The target, a RusA family crossover junction endodeoxyribonuclease from Lactobacillaceae: MKLAFDIEPVQQARPRATRLGKSIRLYDPIDVKNFKLQLKYLAKAKRIKPFDDSIEVSLKFYRKVQASVSHVEHDRRVSGIHRPVVKPDVDNYVKATLDALNGIIWKDDAQIVTLHASKYYSDHPRIEMEVEVLK

The starting design, a 69-residue minibinder: QSEEELKERVVKLLIKKYEKYDGNGEIPDKVFMKIFYKVLEKAEKKPMNDQEIEKFADRKLREYYKKNQ

Here is the predicted structure of the unmutated complex.
Amino acid sequence: MKLAFDIEPVQQARPRATRLGKSIRLYDPIDVKNFKLQLKYLAKAKRIKPFDDSIEVSLKFYRKVQASVSHVEHDRRVSGIHRPVVKPDVDNYVKATLDALNGIIWKDDAQIVTLHASKYYSDHPRIEMEVEVLK
Amino acid sequence: QSEEELKERVVKLLIKKYEKYDGNGEIPDKVFMKIFYKVLEKAEKKPMNDQEIEKFADRKLREYYKKNQ
């Protein structure tokens, strides 16, 4: 199954802490929280029956090109000649994305027995995902 | 404007309005999705700018809040 979400990828950032009565509660920064909410509801809007089996998941993260680069460098990045070699790290993109999608596309992240992840530049920021059953 | 771009716009605007009413998003997912589809249906019948979408979404959230208070 191939899916696309028209949303700019956001990395998992270090949670913030606040006091709730006698306990400490951890929470995401606002940009991470908003990304996870948007991705959750975009995924629910696709009306997918969650996968039950062992699955392979492939993720492609497309981030926008930095505004400060030349037109030539911009074209090289969009074409894929130059890939992102700056923060965010690809594993932090994965963490935020899987956290947002847990229980929606598949019942539990434990079902993911193989995971592929890549990051790219694009003028159309998005997350592309492919899910395959391994049975 | 593609269908997926419209969905993204509506999701973002609806989340913004949730913060206004509840601060931390305690409205159930089922209610969010119900309002989302009502807003989406309206916006598909007649092109709407962001302000018009926000106004319609705000009205639907007020109706929910009033009904469940």

The site is a helical face of the target running from Ile30 to Ala45, bordered by loop residues Asp6, Ile7 and Arg47. Along it, Leu37, Tyr41 and Leu42 offer hydrophobic surface, while Lys33, Lys40 and Lys44 supply positive charge. The binder meets this face with its first two helices. All structures and outcomes here are computed, and none is a laboratory measurement. Each candidate is built on the best design so far, the incumbent, and compared with it.

The first candidate is E19T+M33F. Binder Glu19, in helix 1, only grazes target Ile30 and Asn34, while Met33, in helix 2, rests against target Tyr41, Lys44 and Ala45. If we introduce both mutations, we see steady predicted binding, so the starting design stays. Thr19 meets target Asn34, and Phe33 loses Ala45. A gain and a loss may cancel, but this pair cannot separate them.

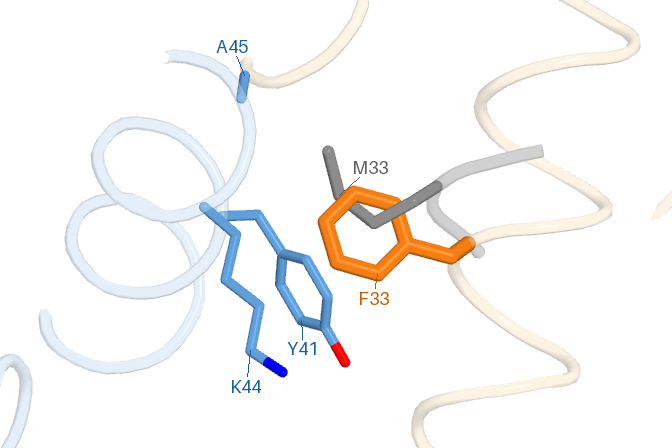
M33F beside target Tyr41, Lys44 and Ala45, with the old side chain gray, the new one orange and target residues blue. These views use one predicted model apiece and draw its polar contacts as dashes; the text follows the consensus of the predictions, so the two can differ.

K12L+I15G changes two helix 1 residues: Lys12 touches target Gln38, and Ile15 lies against target Leu37, Gln38 and Tyr41. The pair is predicted to reduce affinity sharply, and no reliable binding pose emerges. Glycine removes a central side chain and tends to destabilize helices, making it a plausible culprit, though Leu12 may contribute.

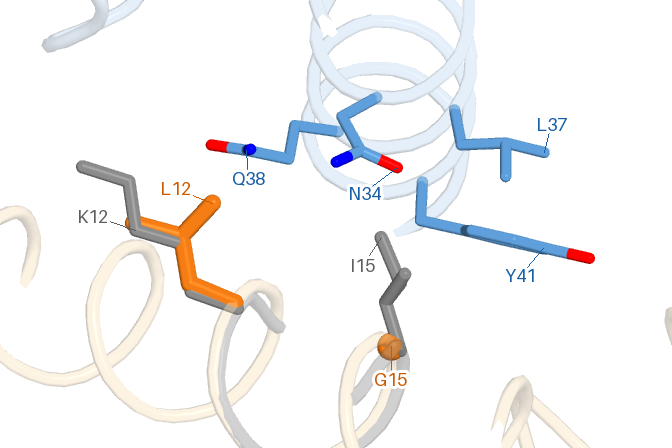
K12L+I15G laid onto the earlier pose, with target Asn34, Leu37, Gln38 and Tyr41.

E8R reverses a charge in helix 1, where Glu8 skims target Asp6, Ile7 and Leu42. As a result, predicted affinity increases, and this candidate becomes the incumbent. Arg8 lies against target Asp6 and hydrogen bonds to its backbone. Removing a negative charge near that aspartate probably helps.

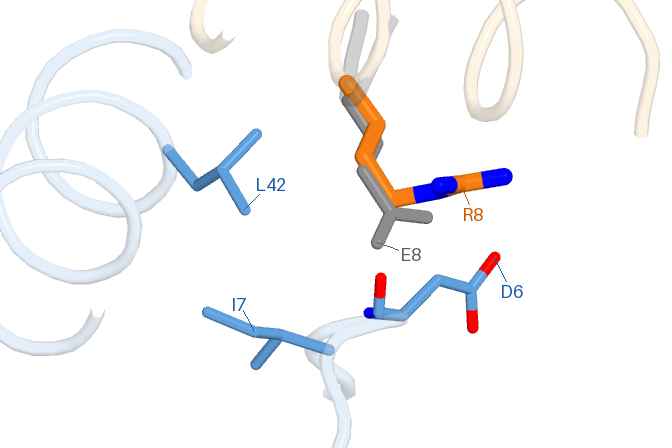
E8R with target Asp6, Ile7 and Leu42.

E19I replaces the binder glutamate that hardly reaches target Ile30 and Asn34. This variant gains a great deal of predicted affinity and is carried forward. Ile19 settles against target Ile30, Asn34 and Leu37, and binder Lys12, Ile15 and Tyr18 add contacts nearby. A nonpolar side chain likely suits this patch better than a carboxylate, which is costly to take out of water.

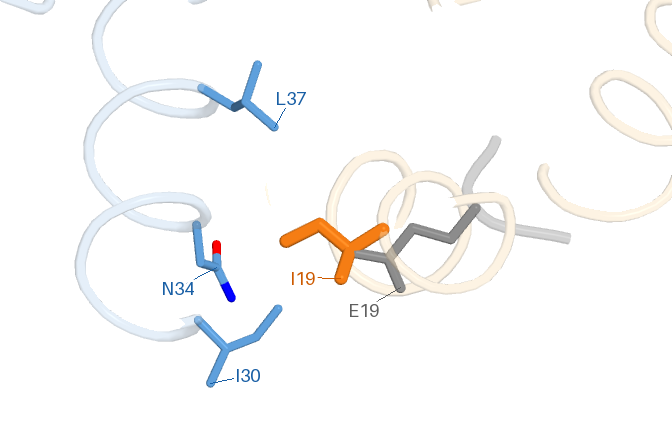
E19I with target Ile30, Asn34 and Leu37.

D29T+F32H alters helix 2. Binder Asp29 forms salt bridges with target Lys40 and Lys44 and a hydrogen bond with target Tyr41, a ring that binder Phe32 also touches. Modelled affinity falls far below the incumbent's. The binder cannot be placed with confidence, perhaps because charge pairing and nonpolar packing are disturbed together.

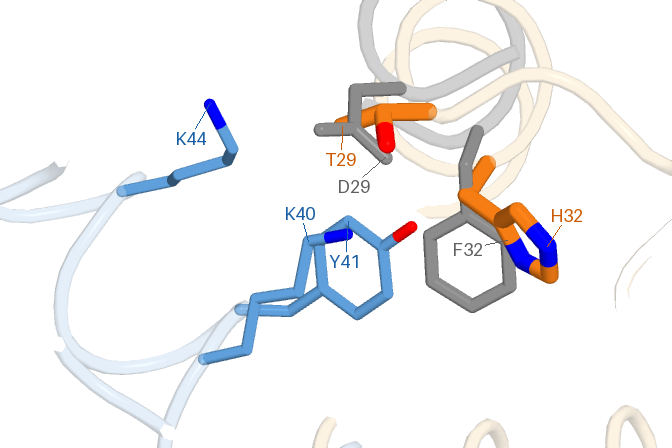
D29T+F32H laid onto the earlier pose, with target Lys40, Tyr41 and Lys44.

R8Q neutralizes the binder arginine resting on target Asp6. If we introduce it, predicted binding stays about level, and Arg8 is retained. Gln8 hydrogen bonds to the backbone of target Asp6 and touches Leu42, suggesting that this position does not require a positive charge.

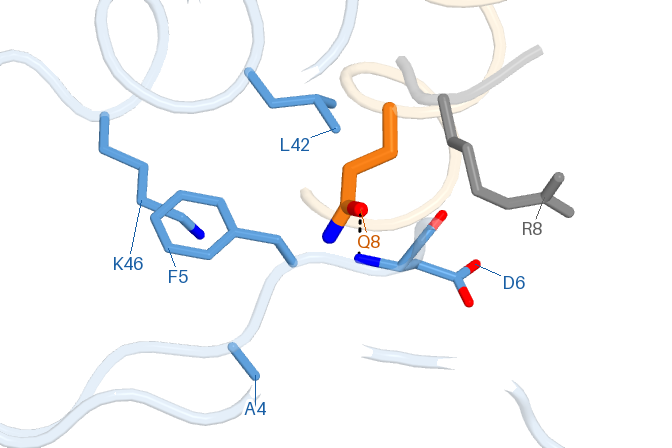
R8Q with target Asp6, Leu42 and their neighbors.

M33F now comes alone, replacing the binder methionine that spans target Tyr41, Lys44 and Ala45. It is predicted to reduce affinity greatly. Phe33 reaches the same residues, but binder Asp29 no longer packs against target Tyr41. A rigid ring may fit less well than flexible methionine, a cost that E19T may have masked earlier.

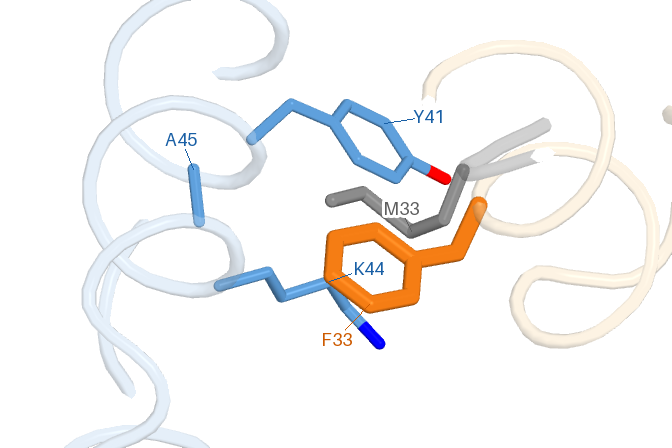
M33F with target Tyr41, Lys44 and Ala45.

R8E+I15L changes binder Arg8, on target Asp6, and binder Ile15, now nestled among target Asn34, Leu37, Gln38 and Tyr41. As a result, computed affinity decreases. Glu8 bonds to the backbone of target Asp6 but brings like charges together, while Leu15 loses target Asn34. Either change could be responsible.

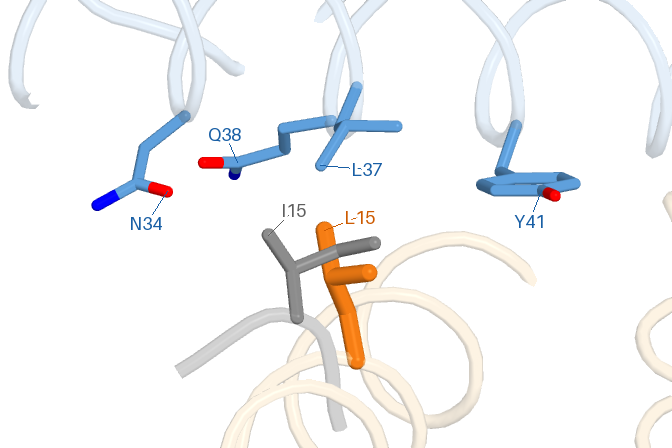
I15L with target Asn34, Leu37, Gln38 and Tyr41.

I19M lengthens the binder side chain covering target Ile30, Asn34 and Leu37. The variant roughly keeps its predicted affinity, and Ile19 stays. Met19 trades target Leu37 for Lys33, so this patch seems to accept more than one nonpolar shape.

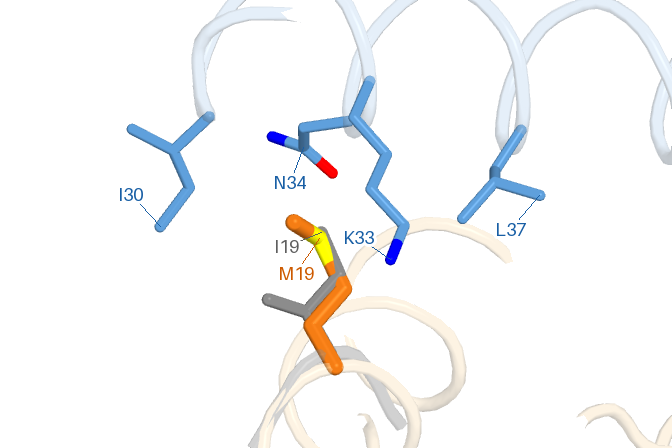
I19M with target Ile30, Lys33, Asn34 and Leu37.

Y37L replaces a helix 2 tyrosine that, in the incumbent, only brushes target Ala45 and Arg47. Expected affinity is lower than the incumbent's. Binder Leu37 is just as peripheral, and although contacts shift along helix 1, the local ones do not explain the loss.

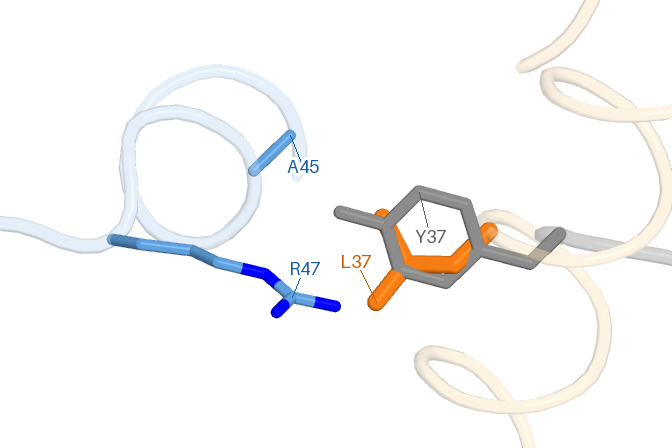
Y37L with target Ala45 and Arg47.

D22M+F32Y changes Asp22 in helix 1, which forms a salt bridge with target Lys33, and binder Phe32, against target Tyr41. If we introduce the pair, we see much looser predicted binding. Met22 lies along target Lys33 and Leu37, and Tyr32 still meets Tyr41. The cost could come from the lost charge pair, the added hydroxyl or both.

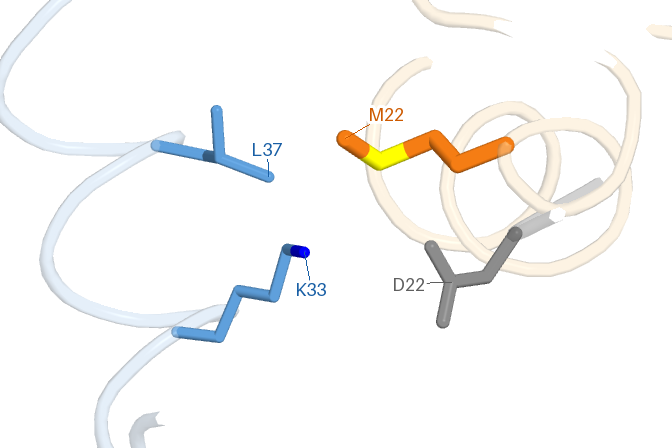
D22M with target Lys33 and Leu37.

I15L alone reshapes the binder side chain set among target Asn34, Leu37, Gln38 and Tyr41. It is predicted to reduce affinity severely. Leu15 loses target Asn34, and binder Tyr18 and Ile19 also shed contacts, so moving the side chain's branch point may unseat this stretch of helix. The drop exceeds that of R8E+I15L, a warning that mutations need not add up simply.

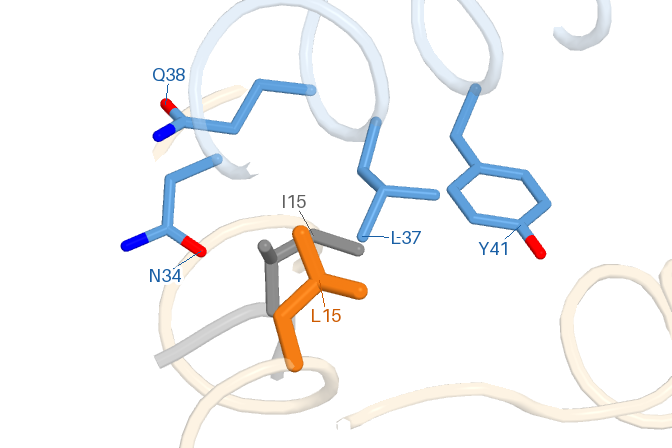
I15L with target Asn34, Leu37, Gln38 and Tyr41.

D29N puts an amide in place of the binder carboxylate that engages target Lys40, Tyr41 and Lys44. As a result, modelled affinity decreases steeply. Asn29 keeps the hydrogen bond to target Tyr41 but loses both salt bridges. Since the two side chains are nearly the same size, charge is probably what matters.

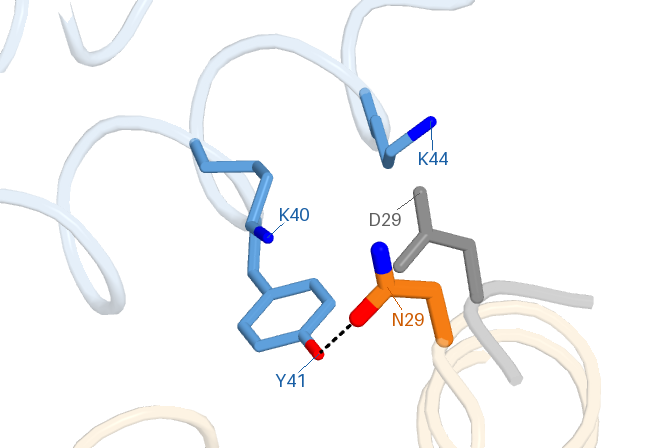
D29N with target Lys40, Tyr41 and Lys44.

K7F places an aromatic ring in helix 1, where Lys7 scarcely reaches target Leu42. This variant loses a great deal of predicted affinity and yields no dependable pose. So slight an original contact does not account for the result.

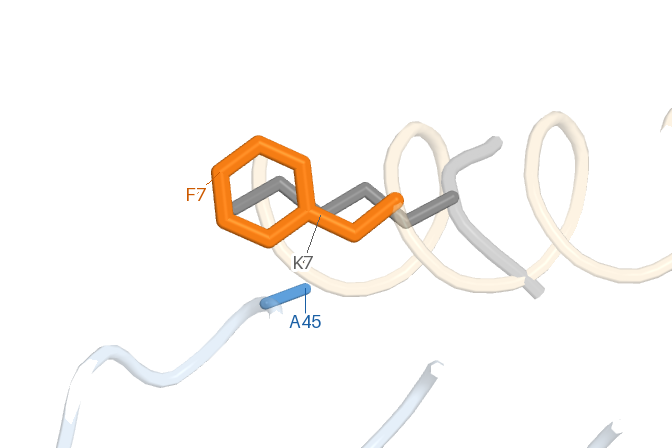
K7F with target Ala45.

I15V+F32V shrinks two binder residues: Ile15, against target Asn34, Leu37, Gln38 and Tyr41, and Phe32, against that same tyrosine. Predicted affinity rises above the incumbent's, and both mutations are carried forward. The valines keep those partners, and binder Arg8 gains contact with target Ile7 and hydrogen bonds to target Gln38 and the Asp6 backbone. Meanwhile, binder Ile19 loses target Leu37, and binder Asp29 gives up its salt bridge to Lys44. Smaller side chains may let the helices seat better, with valine preserving isoleucine's branching next to the backbone, but neither mutation can be credited alone.

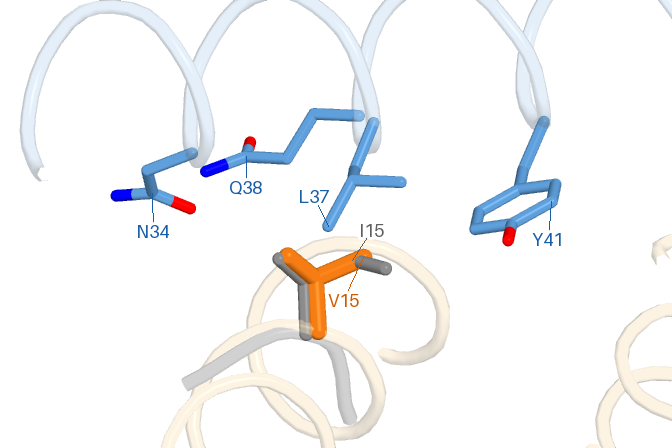
I15V with target Asn34, Leu37, Gln38 and Tyr41.

I19K puts a charge at the binder position now covering target Ile30, Lys33 and Asn34. If we introduce it, we see looser predicted binding. Lys19 touches target Leu37 and makes a backbone hydrogen bond with Lys33, but leaves Ile30. With glutamate and lysine both trailing isoleucine, the patch appears to prefer nonpolar cover to either charge.

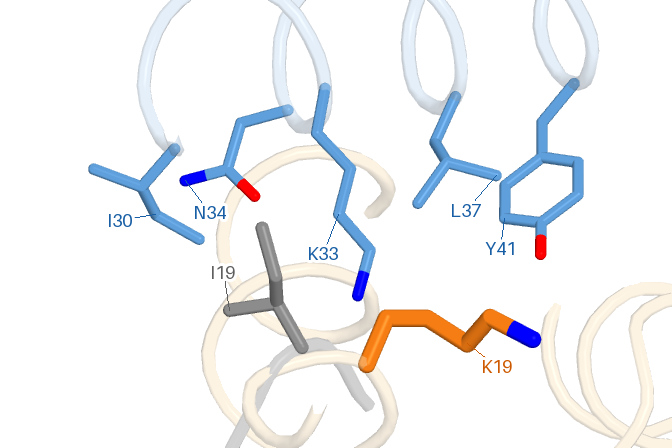
I19K with target Ile30, Lys33, Asn34, Leu37 and Tyr41.

I19M returns in the valine-bearing incumbent, replacing the isoleucine on target Ile30, Lys33 and Asn34. It is predicted to preserve affinity, and Ile19 remains. Met19 keeps those contacts and adds target Leu37, so touching more residues need not improve a design.

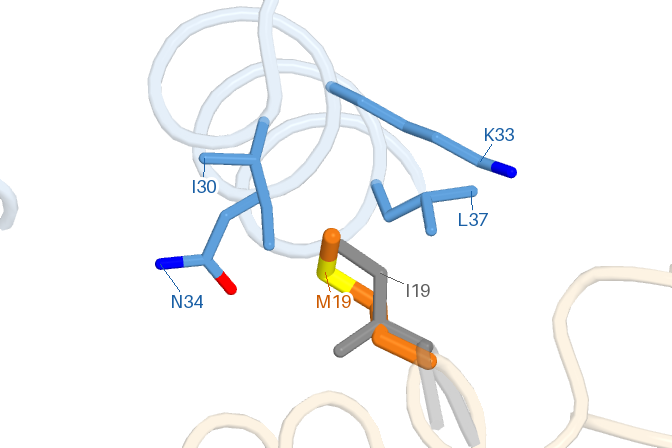
I19M with target Ile30, Lys33, Asn34 and Leu37.

D22E lengthens the acidic binder side chain paired with target Lys33. Computed affinity holds, leaving the incumbent in place. Glu22 forms the same salt bridge, presumably because the flexible lysine accommodates either length.

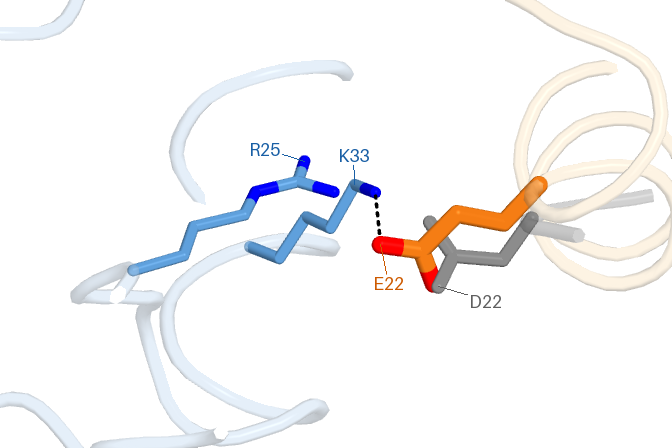
D22E with target Arg25 and Lys33.

The best design overall is E8R+I15V+E19I+F32V, with a confidently modelled interface and far better predicted binding than the start: QSEEELKRRVVKLLVKKYIKYDGNGEIPDKVVMKIFYKVLEKAEKKPMNDQEIEKFADRKLREYYKKNQ

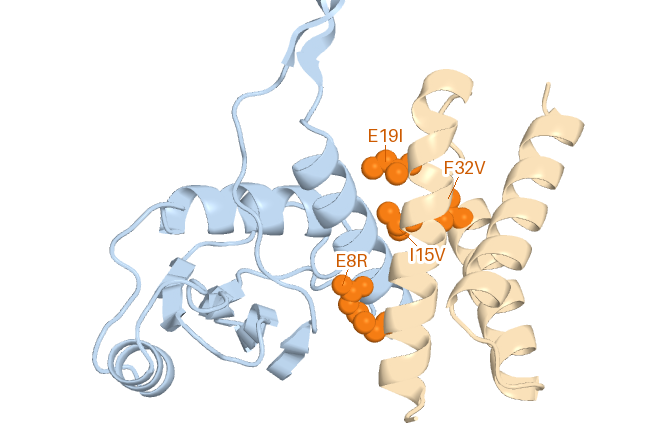
The final complex, with the target pale blue, the binder pale orange and side chains that differ from the start as orange spheres.

Against this target, the predictions favor a closely fitted nonpolar center with acidic residues at its edge. On binder helix 1, Val11 and Val15 cover the surface around target Gln38 and Tyr41, and Tyr18 rests on target Leu37. Position 15 does best with a beta-branched residue, isoleucine or valine, and the best design pairs valine there with valine at 32. Position 19 favors isoleucine or methionine over target Ile30. On helix 2, flexible Met33 suits target Tyr41, Lys44 and Ala45, with binder Phe36 and Tyr37 continuing toward target Arg47. Around this center, the predictions favor aspartate at 29 facing target Lys40, either acidic residue at 22 facing target Lys33, and arginine or glutamine at 8 beside target Asp6.

On the binder, the predictions argue against leucine at 15 or 37, charge at 19, loss of charge at 29, and phenylalanine at 7 or 33. Glycine at 15, methionine at 22 and polar rings at 32 are also suspect, though each appears only alongside another mutation.